# Mutating a nanobody against a STAS domain protein

The target is a STAS domain-containing protein from Pseudonocardiaceae, and the sequence used may be one domain of it.

Target sequence: MTVQVRSVTAADGVVISVSGAIGDREAALLSRCLHAQLESEPALLVVDLSRVPSCDHTGRHVLGLVRERAEATGTELRLADLGHPDAREWLTEAGLL

Starting nanobody (VHH): QVQLAESGGGLVQAGGSLRLSCAASGRTSSINWLGWFRQAPGKERDFVAGINVKSGNIYYADSVKGRFTITRDNYKNTLYLQMDSLKPEDTAVYYCKGRYYDDDLRREVIVWGQGTLVTVSS

Computed backbone of the complex, before any changes:
Amino acid sequence: MTVQVRSVTAADGVVISVSGAIGDREAALLSRCLHAQLESEPALLVVDLSRVPSCDHTGRHVLGLVRERAEATGTELRLADLGHPDAREWLTEAGLL
Amino acid sequence: QVQLAESGGGLVQAGGSLRLSCAASGRTSSINWLGWFRQAPGKERDFVAGINVKSGNIYYADSVKGRFTITRDNYKNTLYLQMDSLKPEDTAVYYCKGRYYDDDLRREVIVWGQGTLVTVSS
Repeated sequence: MTVQVRSVTAADGVVISVSGAIGDREAALLSRCLHAQLESEPALLVVDLSRVPSCDHTGRHVLGLVRERAEATGTELRLADLGHPDAREWLTEAGLL
Repeated sequence: QVQLAESGGGLVQAGGSLRLSCAASGRTSSINWLGWFRQAPGKERDFVAGINVKSGNIYYADSVKGRFTITRDNYKNTLYLQMDSLKPEDTAVYYCKGRYYDDDLRREVIVWGQGTLVTVSS
């Protein structure tokens, strides 16, 4: 399981594609990656979670902190579950949708 | 589609106060976030305070909580930063930042003002 980062600069946005289950180790890596993107202050940050079948409490907490920082500093954050039904379900249960 | 203009910077003694203004013009109804950043000489630009326009939620950097207050006049499309208990460490160029939806580009766009200098002397 790996976290992969792809940057797309169209529309002044960044898209971060995440693959695999997010446990404690993956959450730490994801936190560093996403906060680094927020430091560049993009207009839009999309986190594509379509290939993330599960995300534990630590991973959900990281996403919550990223959302809070994005809101504070003026980045539009979108968490996308482009076609993975498990991602939509756990995002909803976590209050991230 | 949106322009921002800052004013109110100047020289003030430590412990003093200043109020910065950020006047928004153009398609101001599309603005969904407004805030303040600052850049001290030789340093990276740092977040100071911001407001999410839809929710009304207001955010402050830890270094300014309790000393700085953000307010907004909806009729004048102006964001204010009241800066109290100023310290020499607050010396910086202060920039207004906005995020708005550009109908022509159909995307979120960031806009910055030109900056206003605040100098806090000891």

The site centers on a helix end (target E71, A72, T73), the following loop at G74 and a strand at E76, with loop residues A11, E41 and A43 alongside. Numbering is sequential along each chain, with no antibody scheme. All structures and binding outcomes here are computed, and none has been measured.

## R99E, E108P, I110L

This CDR3 mutant is likely a far poorer binder than the start. Binder R99 originally hydrogen-bonds to the target G74 backbone and lies against E76, while binder I110 rests on target A43. The mutant has no reliable pose. Glutamate may repel target E76, and proline may distort the loop.

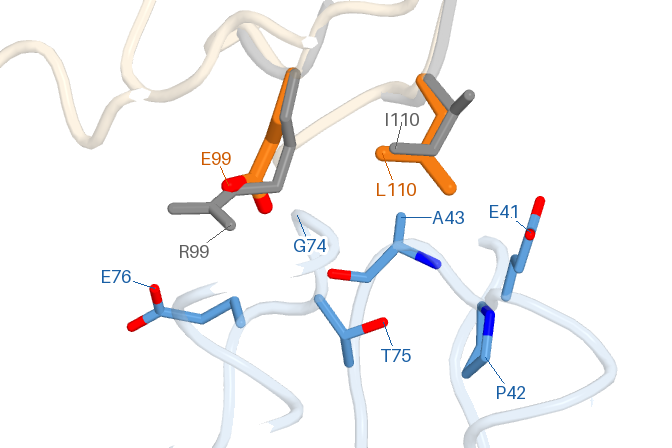
R99E and I110L overlaid on the earlier pose near target A43, G74 and E76, with old side chains gray, new ones orange and target residues blue. Throughout, dashed lines are the polar contacts of just the one model drawn; the text goes by what most predictions agree on, which may be fewer bonds.

## Y59R, R99A

Introducing this pair sharply decreases predicted affinity. Binder Y59, in CDR2, hydrogen-bonds to target E71 and covers A72. The mutant cannot be placed confidently, perhaps because it gives up both that ring and the R99 backbone bond.

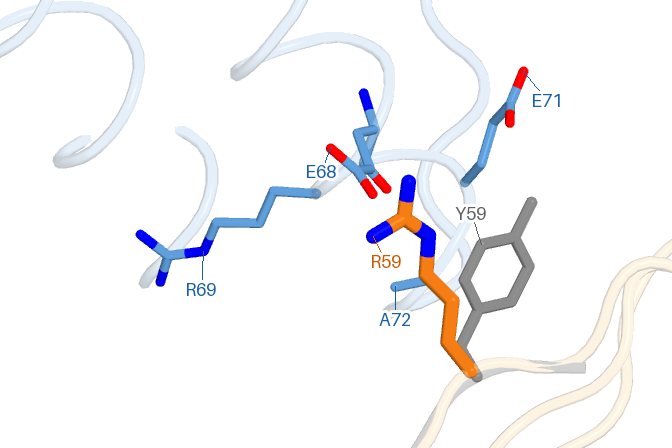
Y59R overlaid on the earlier pose near target E71 and A72.

## G50A, Y59W, E108Y

Against the start, this mutant is at a large predicted disadvantage. Binder G50 in CDR2 only grazes target A72, and binder E108 skims target A11, D12, A43 and E76. All three replacements are larger, so crowding is plausible, but no dependable pose shows it.

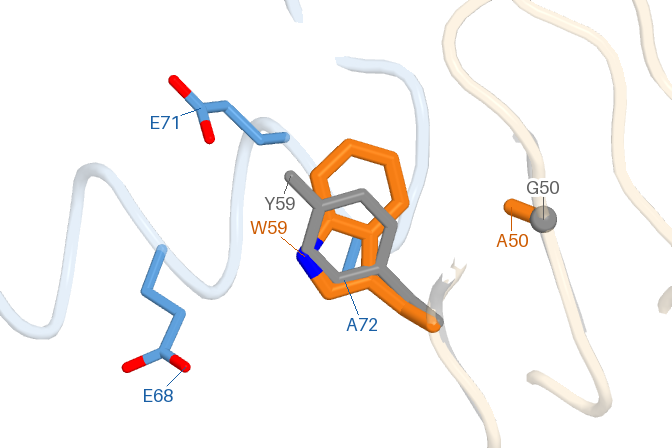
Y59W and G50A overlaid near target E71 and A72.

## G50I, Y59F, R99F

The prediction is a much worse binder, with an uncertain placement. Phenylalanine lacks both the hydroxyl that binder Y59 offers target E71 and the donors that binder R99 offers target G74. Added hydrophobic surface apparently fails to compensate.

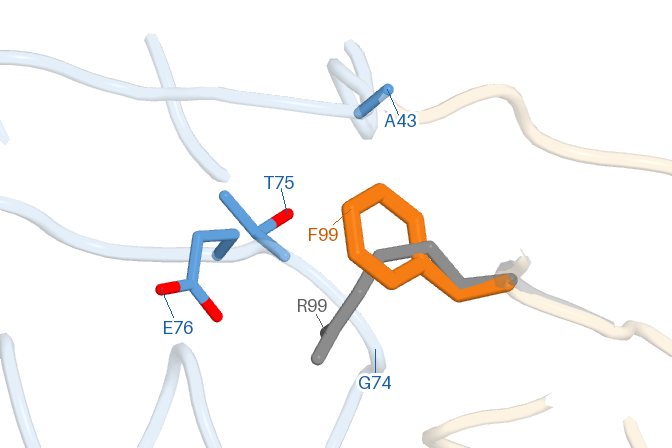
R99F overlaid near target G74 and E76.

## K97F, R99Q

This mutant likely binds far more poorly than the start. Binder K97 in CDR3 bonds to the target T73 backbone, beside the bond from R99. Helix ends expose carbonyls that suit positive side chains, so removing both charges may explain why no clear pose emerges.

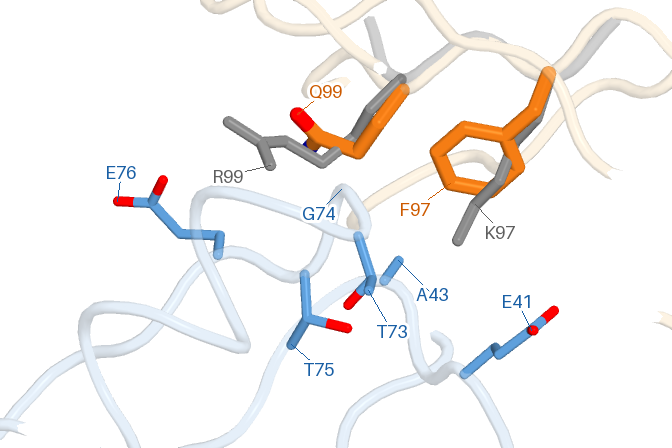
R99Q and K97F overlaid near target E41, T73 and G74.

## N32G, E108L, V109K

Introducing these mutations greatly lowers computed affinity and leaves the pose unresolved. Binder N32 in CDR1 has no steady target contact, and E108 and V109 in CDR3 only brush the surface. The contacts do not explain the loss.

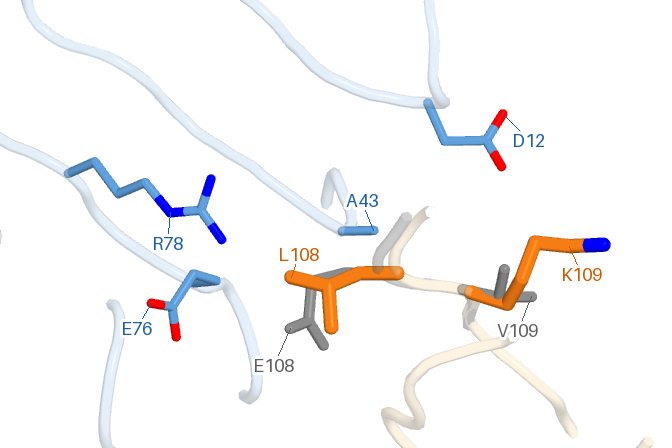
E108L and V109K overlaid near target D12, A43 and E76.

## E108F, I110L

The predicted advantage goes to the start, by a plain margin. Leucine moves the branch of binder I110, which could alter its fit on target A43, while phenylalanine adds bulk at the rim. With no trustworthy pose, the cause stays open.

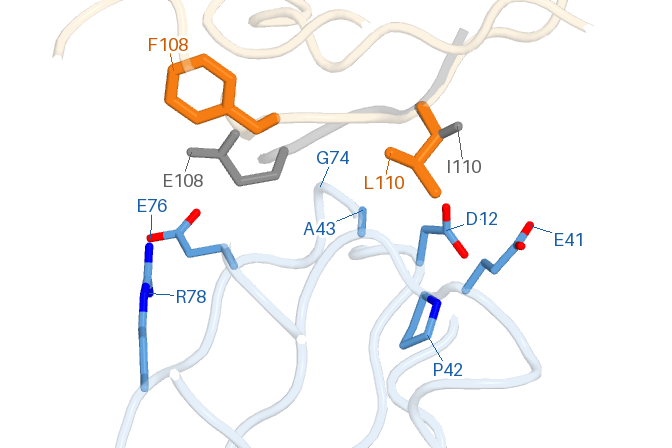
I110L and E108F near target D12, A43 and E76.

## K97N, R99N, E108W

This CDR3 mutant is modelled as a much worse binder, without a settled pose. Asparagine can donate hydrogen bonds, but it is neutral and probably too short to reach the target T73 and G74 backbone. The tryptophan's effect cannot be separated.

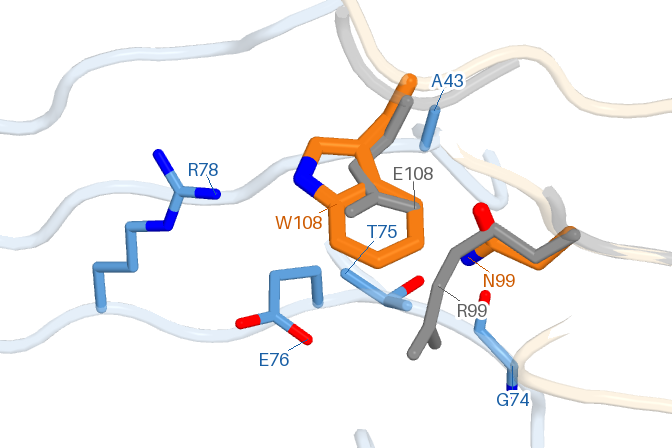
E108W and R99N overlaid near target G74, E76 and R78.

## R99K, E108H

This pair likely makes a far poorer binder than the start, and its placement is doubtful. Lysine keeps the charge near target G74 and E76 but lacks arginine's flat, multi-donor tip. Charge alone may be insufficient, although the histidine could also be responsible.

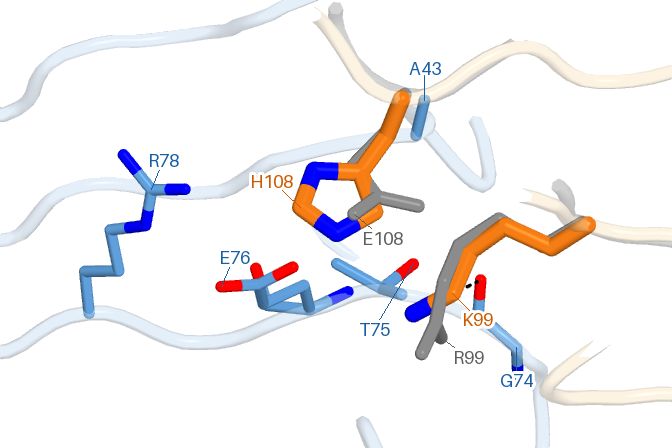
R99K and E108H near target G74, E76 and R78.

## I58T, V109K

Introducing this pair increases predicted affinity. Binder position 58 in CDR2 has no steady contact before or after. Binder V109 grazes target A43, and K109 also brushes D12. A positive charge may suit this acidic neighborhood, but the contacts are too light to settle which mutation helps.

Elsewhere, binder R99 gains a salt bridge with target E76, while binder Y59 keeps its packing but loses its hydrogen bond. Both mutations carry forward into the best design so far.

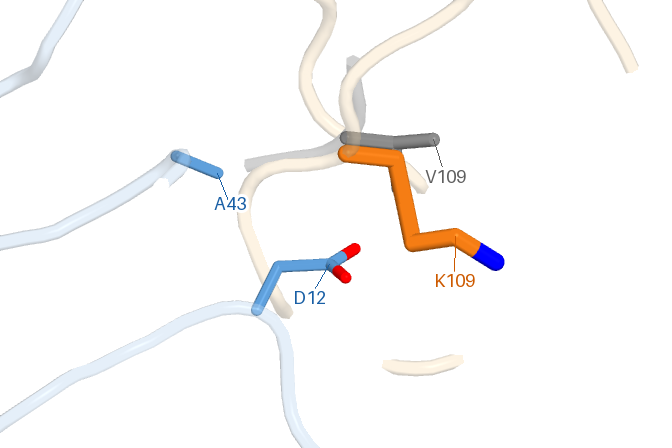
V109K near target D12 and A43.

## R99Q, I110R

The computed comparison strongly favors the best design so far. Glutamine cannot keep the salt bridge with target E76, and arginine brings a charge to where binder I110 meets the methyl group of target A43. Either could account for the lack of a clear pose.

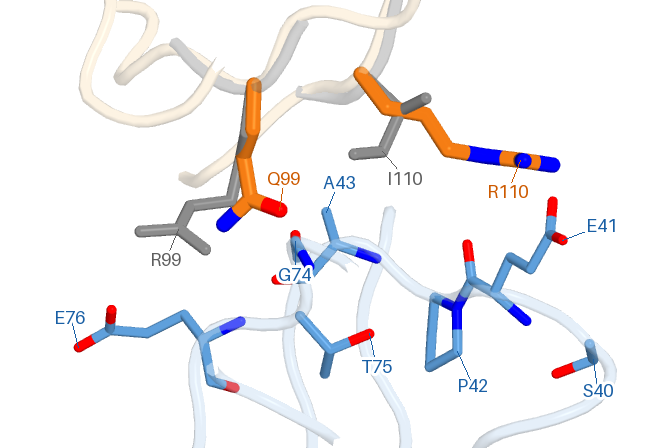
R99Q and I110R overlaid near target A43, G74 and E76.

## G50R, I110F

A much worse binder is predicted. Binder G50 faces target A72, and binder I110 faces target A43. Large replacements may keep the surfaces from closing over these alanines, though the mutant's own contacts are unresolved.

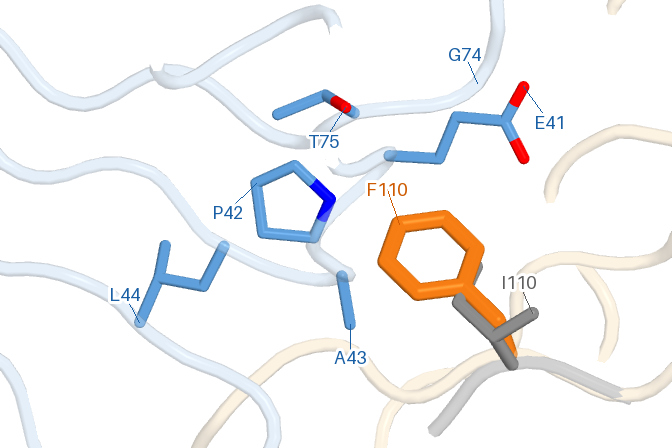
I110F overlaid near target E41, P42 and A43.

## K97N, I110V

This mutant is likely far weaker than the best design so far and has no convincing pose. Both side chains shorten, plausibly withdrawing a donor from the target T73 backbone and loosening the packing on target A43.

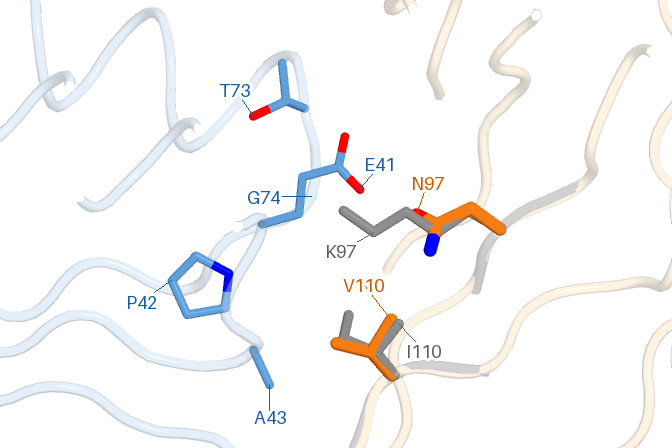
I110V and K97N overlaid near target A43 and T73.

## Y59V, R99Q, R107K

Introducing these three cuts expected affinity steeply, leaving no reliable pose. Binder R107 in CDR3 only skims target A10 and A11. The likelier costs are the lost ring against target E71 and A72 and the lost charge pairing with E76.

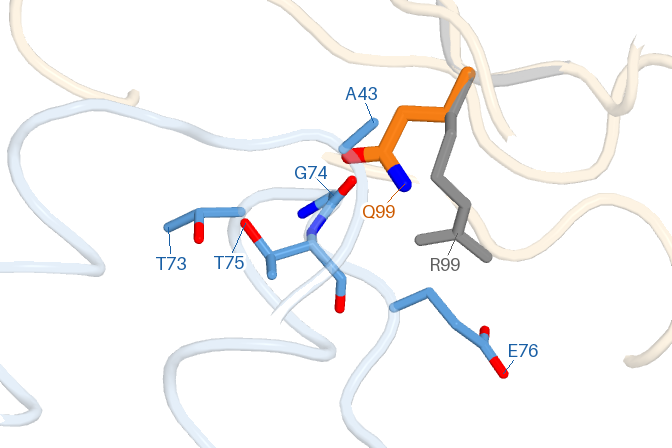
R99Q overlaid near target G74 and E76.

## Y59S, R107K

The best design so far holds a large predicted advantage. Binder R99 is intact here, yet the placement is still uncertain. Serine probably cannot cover target E71 and A72 as tyrosine does, although R107K may contribute.

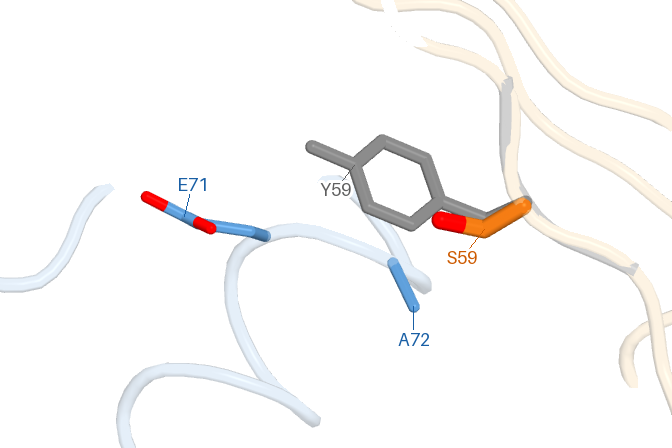
Y59S overlaid near target E71 and A72.

## W33T, K97T

This is a much worse binder by prediction. Binder W33 in CDR1 bonds to the target E71 backbone and spreads over A72, T73 and G74, while binder K97 holds the T73 backbone. Two short threonines seem unable to replace that grip, and no firm pose results.

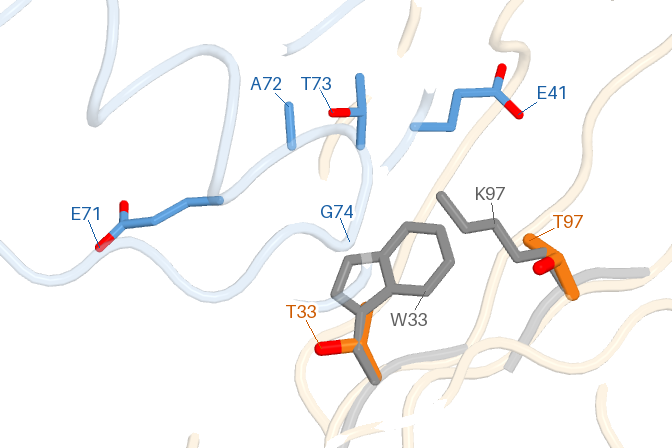
W33T and K97T overlaid near target E71, A72 and T73.

## Y59W, K97R, R99K

This mutant likely binds far more poorly than the best design so far. Each mutation preserves aromatic character or charge, yet the complex cannot be modelled confidently. Exact shape and reach may matter along target E71 to E76.

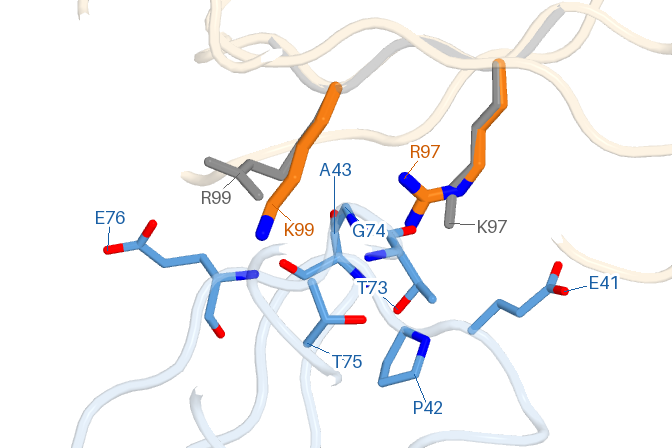
R99K and K97R overlaid near target T73, G74 and E76.

## N32Q, N57R, E108L

Introducing these mutations increases predicted affinity, and all three are kept. Binder N57 in CDR2 has no steady contact, whereas R57 forms a salt bridge with target E71. Binder E108 only brushes target D12, A43, E76 and R78, whereas L108 sits against L44 and E76. Leucine may help by adding nonpolar contact and removing an acid from beside other acids. Binder position 32 still makes no steady contact, and no mutation can be credited alone.

E108L and V109K also occur in the much weaker N32G mutant. That casts suspicion on the glycine, which might loosen CDR1, though the backgrounds differ.

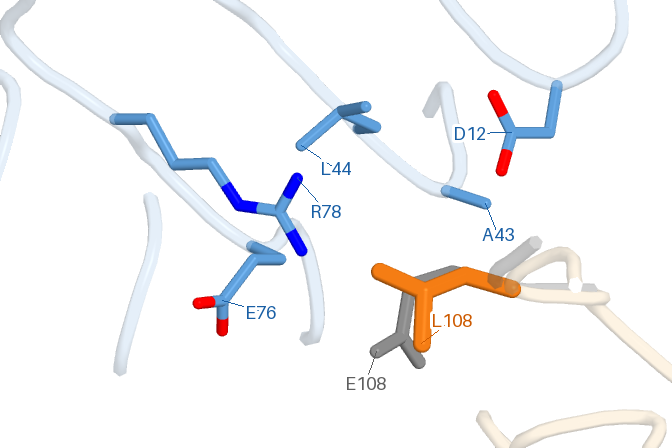
E108L near target L44, E76 and R78.

## The resulting design

Overall best sequence: QVQLAESGGGLVQAGGSLRLSCAASGRTSSIQWLGWFRQAPGKERDFVAGINVKSGRTYYADSVKGRFTITRDNYKNTLYLQMDSLKPEDTAVYYCKGRYYDDDLRRLKIVWGQGTLVTVSS

It carries N32Q, N57R, I58T, E108L and V109K and is predicted to bind far better than the start, with moderate confidence in the modelled interface. Target E41, initially salt-bridged to binder R45, now pairs with binder K97.

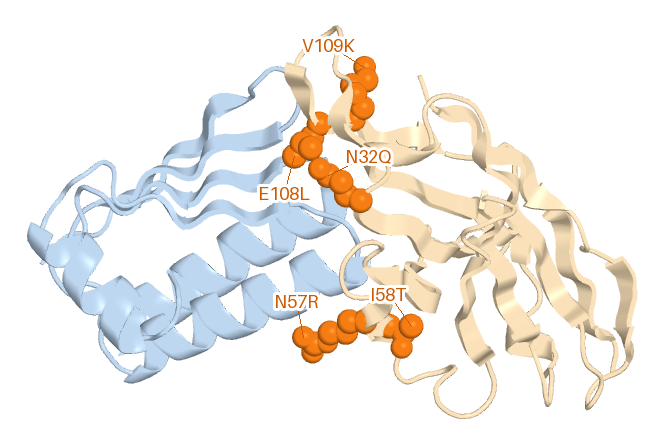
The whole final complex, with the target pale blue, the binder pale orange and side chains that differ from the start as orange spheres.

## What this target wants

The predictions favor aromatic cover over the target helix end from binder W33, F47 and Y59, with framework F37 and W112 against target E41. They also favor long, positive side chains facing the target's glutamates: binder R57 to E71, K97 to E41 and R99 to E76. K97 and R99 additionally bond to the target backbone at T73 and G74.

At the rim, the favored design places aliphatic binder L108 and I110 on target L44 and A43, and includes K109 and T58, which arrive together.

The predictions argue against replacing binder W33, Y59, K97, R99 or I110, or enlarging G50. Every mutant that does so fares worse, even with conservative replacements, although each carries other mutations too. The predicted gains come from keeping that core and changing positions that start with little or no target contact.